# A minibinder against V-type ATP synthase subunit E

The target was V-type ATP synthase subunit E from a Candidatus Woesearchaeota archaeon.

Target sequence: MQVFGNVESLKKAIENKYSSIIKDAEKEKQKQLAEIDKELKKKLELLKSHMKTETDAEVKKTTSMILSAAKLKAKKEFEEKREAIIESVFEGAEKKARDIAHSKDYTDFVKKSMPNTKGLSVAGDSDYYSKVFPELKVDKNIIGVKFESEKLVYDFTLDSIIASKKDILRHEVSKILFS

Starting binder: MDEELEEAKEEVEDFLAAFLIYGGVIVKTKGEDGEPTEVEEEFYDERYEKFWKALQRLRELRRRLR

A model of the two together, with the target as the first chain:
């Protein structure tokens, strides 16, 4: 055992040295814990920022897709309803025209408008026309009358006029009803 | 369908029916060997013009009533 100065002085010096070592160790520990805490908070903020950015982007994308699909569906339904109304108008007009086609006003119009008929054959959809056009042949596949010569057909039938004009008339009817 | 649209639909039906019956005659050339039937359409100017004038009146009336 070695003695340096008195025993009490040596013991105090040893205790001060260990106390200093413990104090320094605790200071370093607190410094490392503070650095760890700082890094954790930074990582959490970066994670929150990334999650928010990705979530916001996904919500925006999904919302845009839903809105686009809804617009397309609404446009299709709107167009289908418009087409149904236009078809109803043509159906109603054809019904009215069919009734007029079997009237005196129609036969007067045909007489006024028909060519010089020498050498013509005629066809109509009913016996109704036979009093006005004595050489009439009945053809139940038409509505109205048709006159034929060697080179020309004069067609007053409803179906032929509709087939000729329907696309143009549908456009004009749509403009009147929906513009 | 609202009342205004139904009224317009009925008026268009009436004018369309008149146009279909009195709008004209279709004159076709009879086909022969290899030749298609050509279509010529003749609309009487009086009836055609009246029909389109009536349609234009309907458009103007609907625009003012909107």
């Amino acid at each position: 055992m070695q003695v340096f100065g008195n025993v009490e002085s040596l013991k105090k010096a040893i205790e001060n040295k260990y106390s200093s070592i413990i104090k320094d160790a605790e200071k370093e520990k607190q410094k490392q814990l503070a650095e760890i805490d700082k890094e954790l908070k930074k990582k959490l903020e970066l994670l929150k920022s990334h999650m928010k950015t990705e979530t916001d982007a996904e919500v925006k994308k999904t919302t845009s897709m839903i809105l686009s699909a809804a617009k397309l569906k609404a446009k299709k339904e709107f167009e289908e309803k418009r087409e149904a109304i236009i078809e109803s108008v043509f159906e109603g007009a054809e019904k009215k025209a069919r009734d007029i086609a079997h009237s005196k006003d129609y036969t007067d119009f045909v007489k006024k408008s028909m060519p010089n008929t020498k050498g013509l054959s005629v066809a109509g959809d009913s016996d109704y026309y036979s009093k006005v056009f004595p050489e009439l042949k009945v053809d139940k596949n038409i509505i109205g009358v048709k006159f034929e010569s060697e080179k020309l057909v004069y067609d007053f039938t409803l179906d032929s006029i509709i087939a000729s004009k329907k696309d143009i008339l549908r456009h004009e009817v749509s403009k009147i009803l929906f513009s | 369908m609202d009342e205004e649209l139904e009224e317009a639909k009925e008026e268009v039906e009436d004018f369309l029916a008149a146009f279909l019956i009195y709008g004209g005659v279709i004159v076709k050339t009879k086909g022969e060997d290899g030749e298609p039937t050509e279509v010529e359409e003749e609309f009487y100017d009086e009836r055609y013009e009246k029909f389109w004038k009536a349609l234009q009146r309907l458009r103007e009336l609907r625009r003012r009533l909107r």

All structures and binding effects described here were predicted by a model, and none was measured in an experiment.

## The binder's N-terminus and first strand

The first variant carried Met1→Phe, at a loop position that made no lasting contact with the target. Computed binding was about level with that of the starting design, which remained the reference. The phenylalanine found no partner either, so the ring presumably had nothing to contribute.

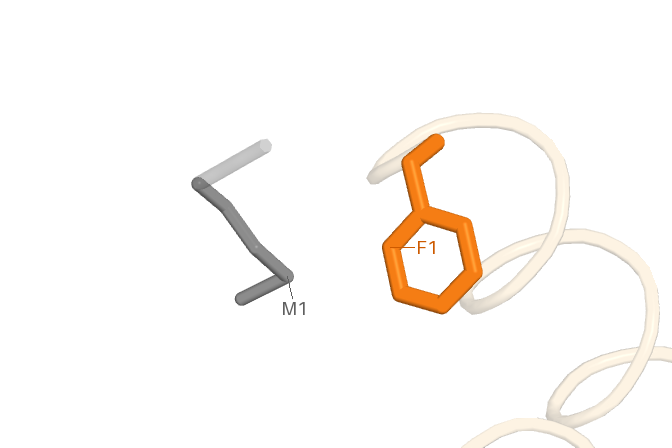
Met1→Phe, with the old binder overlaid on the new pose, the old side chain gray and the new one orange; target residues, otherwise blue, are too distant to appear. Dashes in these pictures mark polar contacts in a single prediction; the discussion ignores those that don't recur across predictions.

Thr29→Trp enlarged a first-strand residue that only grazed the target's Lys151 and Leu152. Predicted affinity hardly moved, and the mutation was not kept. The indole did settle against both residues, but binder Tyr44 lost its contacts with target Phe109 and Ser113, so any gain may have been small or offset.

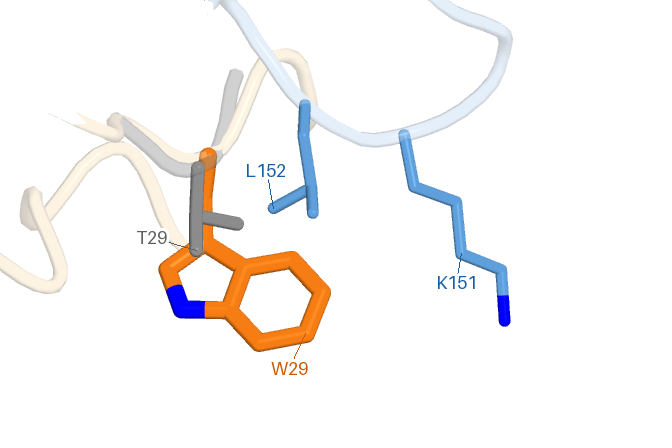
Thr29→Trp beside target Lys151 and Leu152.

## The helical face around target Val89 and Lys96

One variant combined Ala17→Asn and Leu20→Phe in the binder's first helix with Arg59→Gln in its second. Ala17 had nestled among target Ala93, Lys96 and Ala97, Leu20 had touched target Leu158 and Ile162, and Arg59 had lain against target Ile176 and the like-charged Lys175. The modelled interaction got weaker, and all three were dropped.

Asn17 now met target Lys96 and Ile100, Phe20 took over the two alanines, and Gln59 kept only Ile176. Binder Tyr44 also traded target Phe109 and Ser113 for Lys165. This suggested that bulkier side chains had shifted the binder on its site, though no single mutation could be blamed.

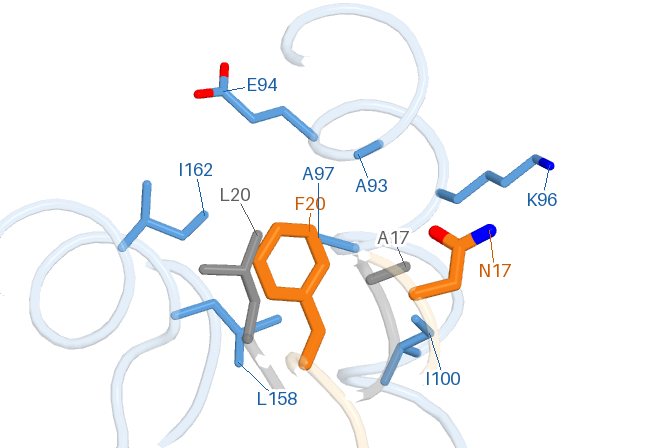
Leu20→Phe and Ala17→Asn among target Ala93, Lys96, Ala97, Ile100, Leu158 and Ile162.

Glu13→Arg reversed the charge of a first-helix residue that rested on target Val89 and Gly92 and formed a salt bridge with Lys96. By the model, this variant was about as likely to bind as the reference, which stood. Arginine kept the packing and hydrogen-bonded to the side chain and backbone of target Ser88. Those bonds may have just compensated for losing the salt bridge and putting a positive charge near the lysine.

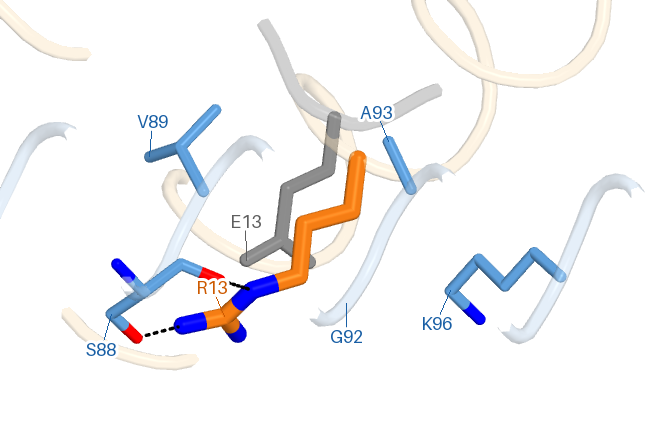
Glu13→Arg with target Ser88, Val89, Gly92 and Lys96.

One turn earlier in the helix, Lys9→Val shortened a side chain that leaned on target Val89. The score did not clearly separate the two designs, and lysine stayed. Valine made no steady contact with the target, but binder Leu55 and Leu58 both gained contact with target Leu177, which perhaps balanced the loss.

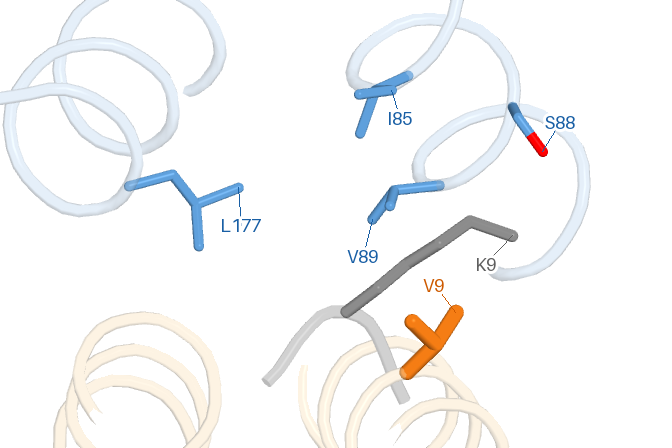
Lys9→Val near target Ile85, Ser88, Val89 and Leu177.

Glu13→Gln put a neutral amide in place of the carboxylate paired with target Lys96. Predicted affinity was higher, and this variant became the reference. Glutamine kept the contacts with target Val89, Gly92 and Lys96, added Ala93, and hydrogen-bonded to the Ser88 backbone.

The salt bridge at this position seemed dispensable, possibly because binder Asp14 also paired with that lysine. Like arginine, glutamine can donate a hydrogen bond to a backbone carbonyl, which a charged glutamate cannot. Its advantage over arginine may have been doing so without bringing a like charge beside target Lys96.

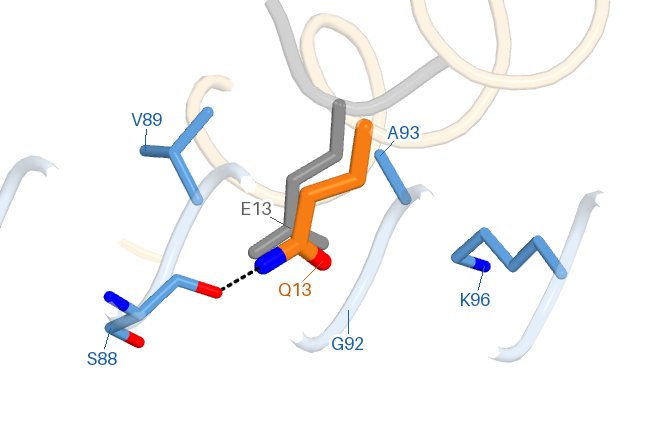
Glu13→Gln with target Ser88, Val89, Gly92, Ala93 and Lys96.

## The binder's strands, from target Lys151 to Lys165

Val12→Leu, Lys28→Arg and Pro36→Trp came together. Val12, in the first helix, had only brushed target Val89. Lys28, in the first strand, had shared a backbone hydrogen bond with target Val153, which Pro36 in the second strand just reached. Computed binding went up, and all three were carried forward.

Leu12 now rested against target Val89, Arg28 preserved the backbone bond, and Trp36 spread across target Lys151, Leu152 and Val153. Elsewhere, binder Phe43 gained contact with target Phe109 and binder Arg59 bonded to target Ser179, while binder Lys30 lost its salt bridge to target Glu148. Filling loosely packed spots with larger nonpolar groups was a plausible explanation, but the contributions could not be separated.

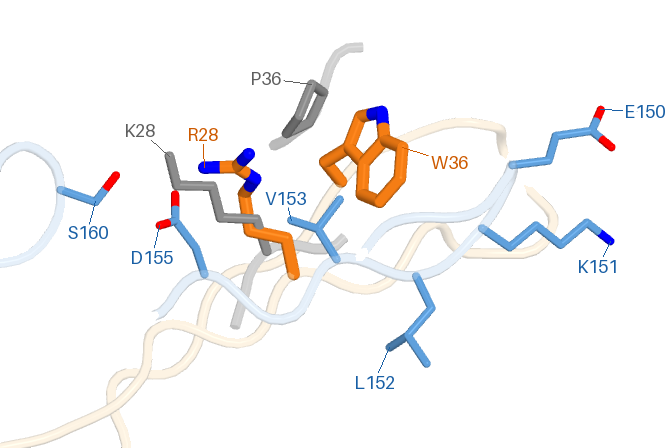
Lys28→Arg and Pro36→Trp along target Lys151, Leu152, Val153 and Asp155.

In the second strand, Glu40→Leu replaced a residue that hydrogen-bonded to target Ser164 and formed a salt bridge with Lys165. The variant was superior by the score and took over as the reference. Leucine gave up both polar interactions but still lay against the lysine, and binder Ile26 gained contact with target Ser164. Polar pairs at a surface often barely repay the cost of shedding water, so a nonpolar neighbour for the lysine's aliphatic stem may have served better.

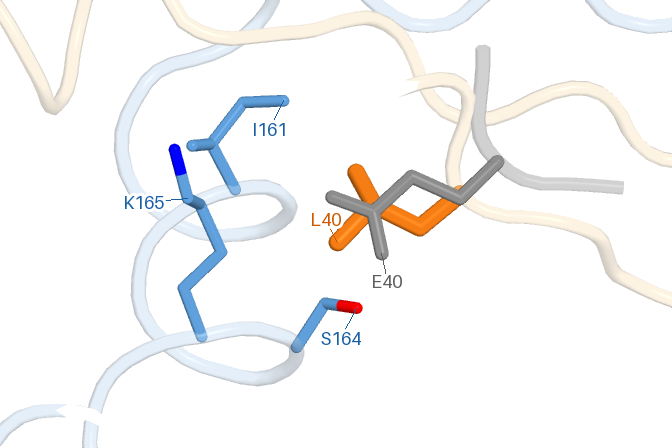
Glu40→Leu beside target Ile161, Ser164 and Lys165.

Ile26→Val trimmed one carbon from a first-strand residue that paired with the backbone of target Asp155 and touched Ser160, Ile161 and Ser164. Computed binding went down, so isoleucine was retained. Valine held the backbone bond and most of the packing but fell short of target Ser164. The thinner packing probably cost more than was returned by a new hydrogen bond from binder Arg28 to target Ser160.

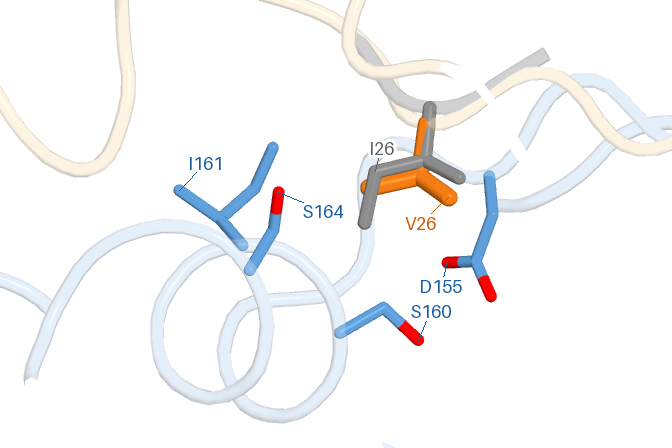
Ile26→Val with target Asp155, Ser160, Ile161 and Ser164.

## The target's C-terminus and the binder loop near target Phe109

In the second helix, Arg59→Glu reversed the charge of a residue that now lay across target Ile176 and Leu177 and hydrogen-bonded to Ser179. Predicted affinity was far lower, and the mutation was discarded. Glutamate kept both nonpolar contacts but lost the hydrogen bond. Binder Arg62 also stopped packing against target Leu177, and binder Arg63 lost its bond to the target's Ser179 backbone. The end of the target chain appeared to favor positively charged donors, and an acid among them may have loosened the whole cluster.

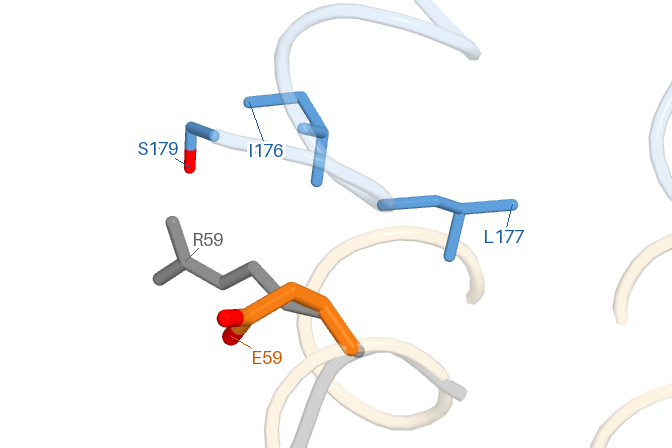
Arg59→Glu beside target Ile176, Leu177 and Ser179.

Phe43→Asp swapped the binder loop's ring, which sat against target Phe109, for a short acid. The model rated this variant much less likely to bind, and the reference was unchanged. Aspartate made no stable contact with the target. Uncovering an aromatic surface and leaving a charge near it was the likely cost.

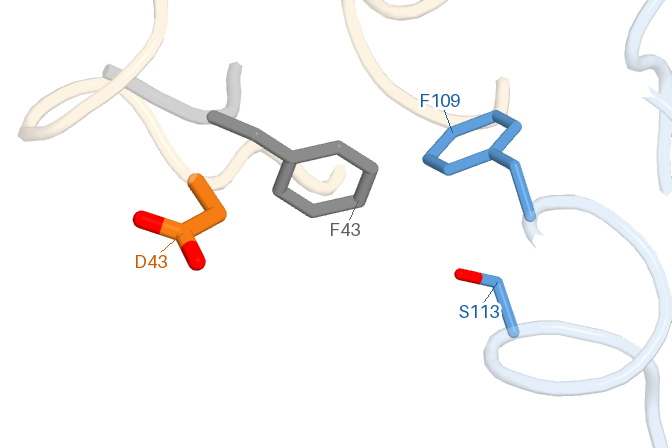
Phe43→Asp near target Phe109 and Ser113.

Next door, Glu42→Pro altered a second-strand residue that had only a glancing contact with target Lys165. The modelled interaction became much weaker, and glutamate stayed. Proline lost that contact, too small a change to explain the result. Because proline lacks an amide hydrogen and restricts the backbone, it may have distorted the strand or the adjoining loop bearing Phe43.

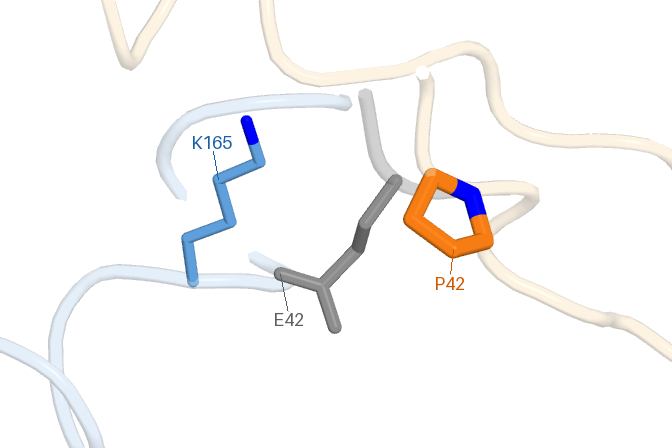
Glu42→Pro near target Lys165.

Leu55→Met changed a second-helix residue seated among target Val173, Ile176 and Leu177. This variant was far inferior by the score and was set aside. Methionine no longer reached Leu177, while binder Phe51 and Trp52 lost target Val173 and Ile176, respectively. The branched leucine probably fitted this patch, and supported its neighbours, in a way the more flexible methionine could not.

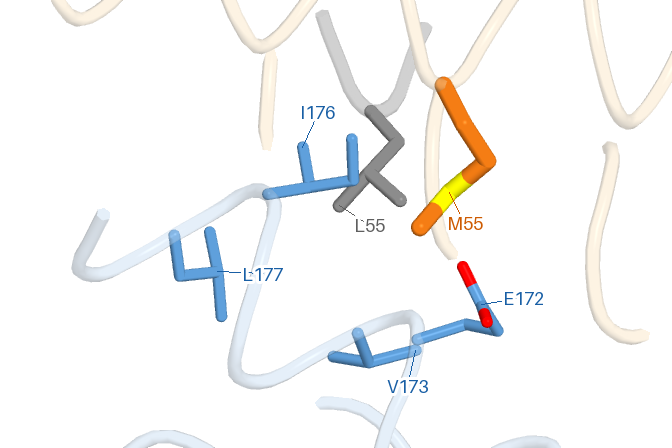
Leu55→Met with target Glu172, Val173, Ile176 and Leu177.

Arg63→Lys kept the charge of a second-helix residue that hydrogen-bonded to the backbone of target Ser179. Computed binding was essentially unchanged, and the reference kept its arginine. Lysine lost the bond and only skimmed the serine, suggesting that this bond mattered little, at least while the positive charge remained.

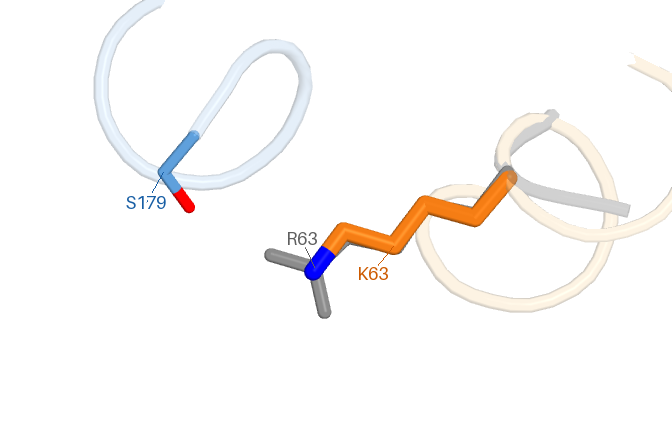
Arg63→Lys beside target Ser179.

## The first helix, from target Ser88 to Tyr106

Lys9→Ile replaced a lysine that, in the current reference, touched target Ser88 and Val89 and hydrogen-bonded to the serine. Predicted affinity was lower, and lysine was kept. Isoleucine, like valine before it, made no lasting target contact. The differing outcomes may have reflected the background: when valine was tried, lysine had no Ser88 bond to lose, and the second helix had picked up contacts.

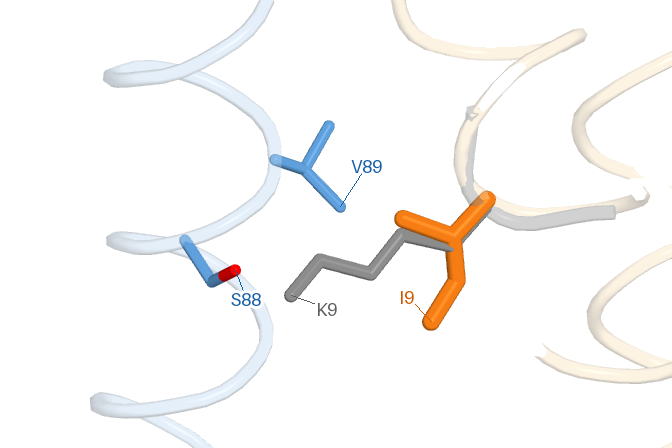
Lys9→Ile near target Ser88 and Val89.

Another variant joined Ile21→Met, Ile26→Val and Phe43→Ile. Ile21, in the first helix, had sat among target Ile100, Ala101, Tyr106 and Leu158. Ile26 had touched target Ser160, Ile161 and Ser164, and Phe43 had covered target Phe109. Computed binding fell steeply, and none of the mutations was adopted.

Met21 kept its partners and added target Ala97, Val26 again missed target Ser164, and Ile43 still touched target Phe109. Binder Phe51 and Leu55 both lost target Val173. Valine at position 26 had been unfavorable alone and probably contributed, but the remaining loss could not be assigned to either of the other mutations.

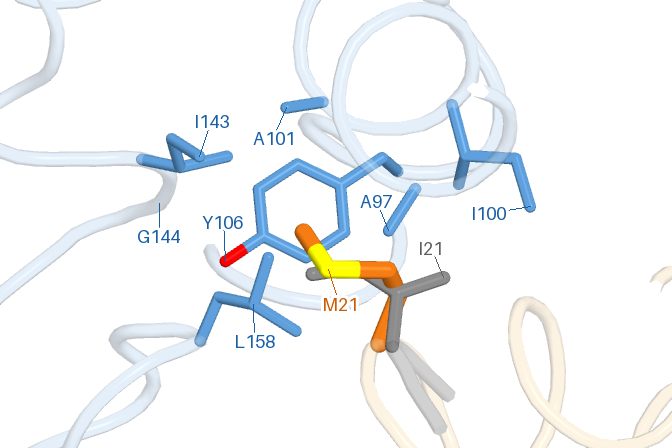
Ile21→Met among target Ala97, Ile100, Ala101, Tyr106 and Leu158.

## The whole interface

The best design was the reference established by Glu40→Leu, which also carried Val12→Leu, Glu13→Gln, Lys28→Arg and Pro36→Trp. Its predicted affinity was far higher than that of the starting binder, and its interface was modelled with confidence.

Final binder: MDEELEEAKEELQDFLAAFLIYGGVIVRTKGEDGEWTEVLEEFYDERYEKFWKALQRLRELRRRLR

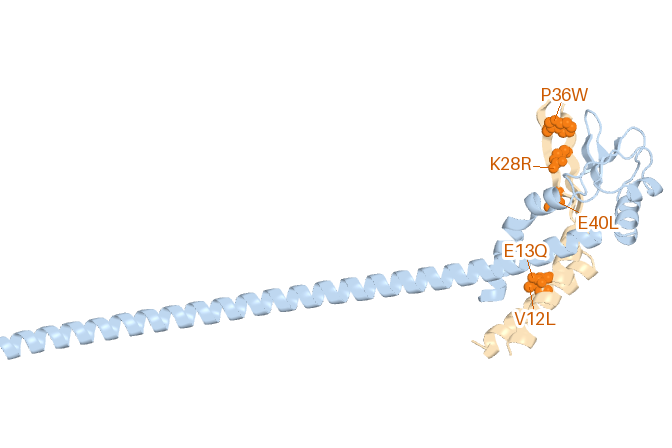
The final complex, with the target pale blue, the binder pale orange and the side chains that differ from the start as orange spheres.

The predictions favored a binder that paired its backbone with the target strand at Lys151, Val153 and Asp155 and covered the nearby helices with well-fitted nonpolar side chains. In the binder's first helix, Leu12, Leu16, a small Ala17, Ile21 and Tyr22 supplied the packing, while a long Lys9 and a neutral Gln13 donated hydrogen bonds to target Ser88. Across the binder's strands and loop, the model preferred isoleucine to valine at 26, leucine to glutamate at 40, and phenylalanine to aspartate at 43. Trp36 added broad contact, although it was tested only in combination. Facing the target's C-terminus, the favored binder residues were a branched Leu55 and a positively charged, hydrogen-bonding Arg59.

The predictions argued against acids at binder positions 43 and 59, proline at 42, methionine at 55, isoleucine at 9 and, less certainly, added bulk at 17 and 20. Large aromatics at 1 and 29 brought no computed benefit. Overall, close fit and well-placed hydrogen-bond donors seemed to matter more to this target than keeping every salt bridge.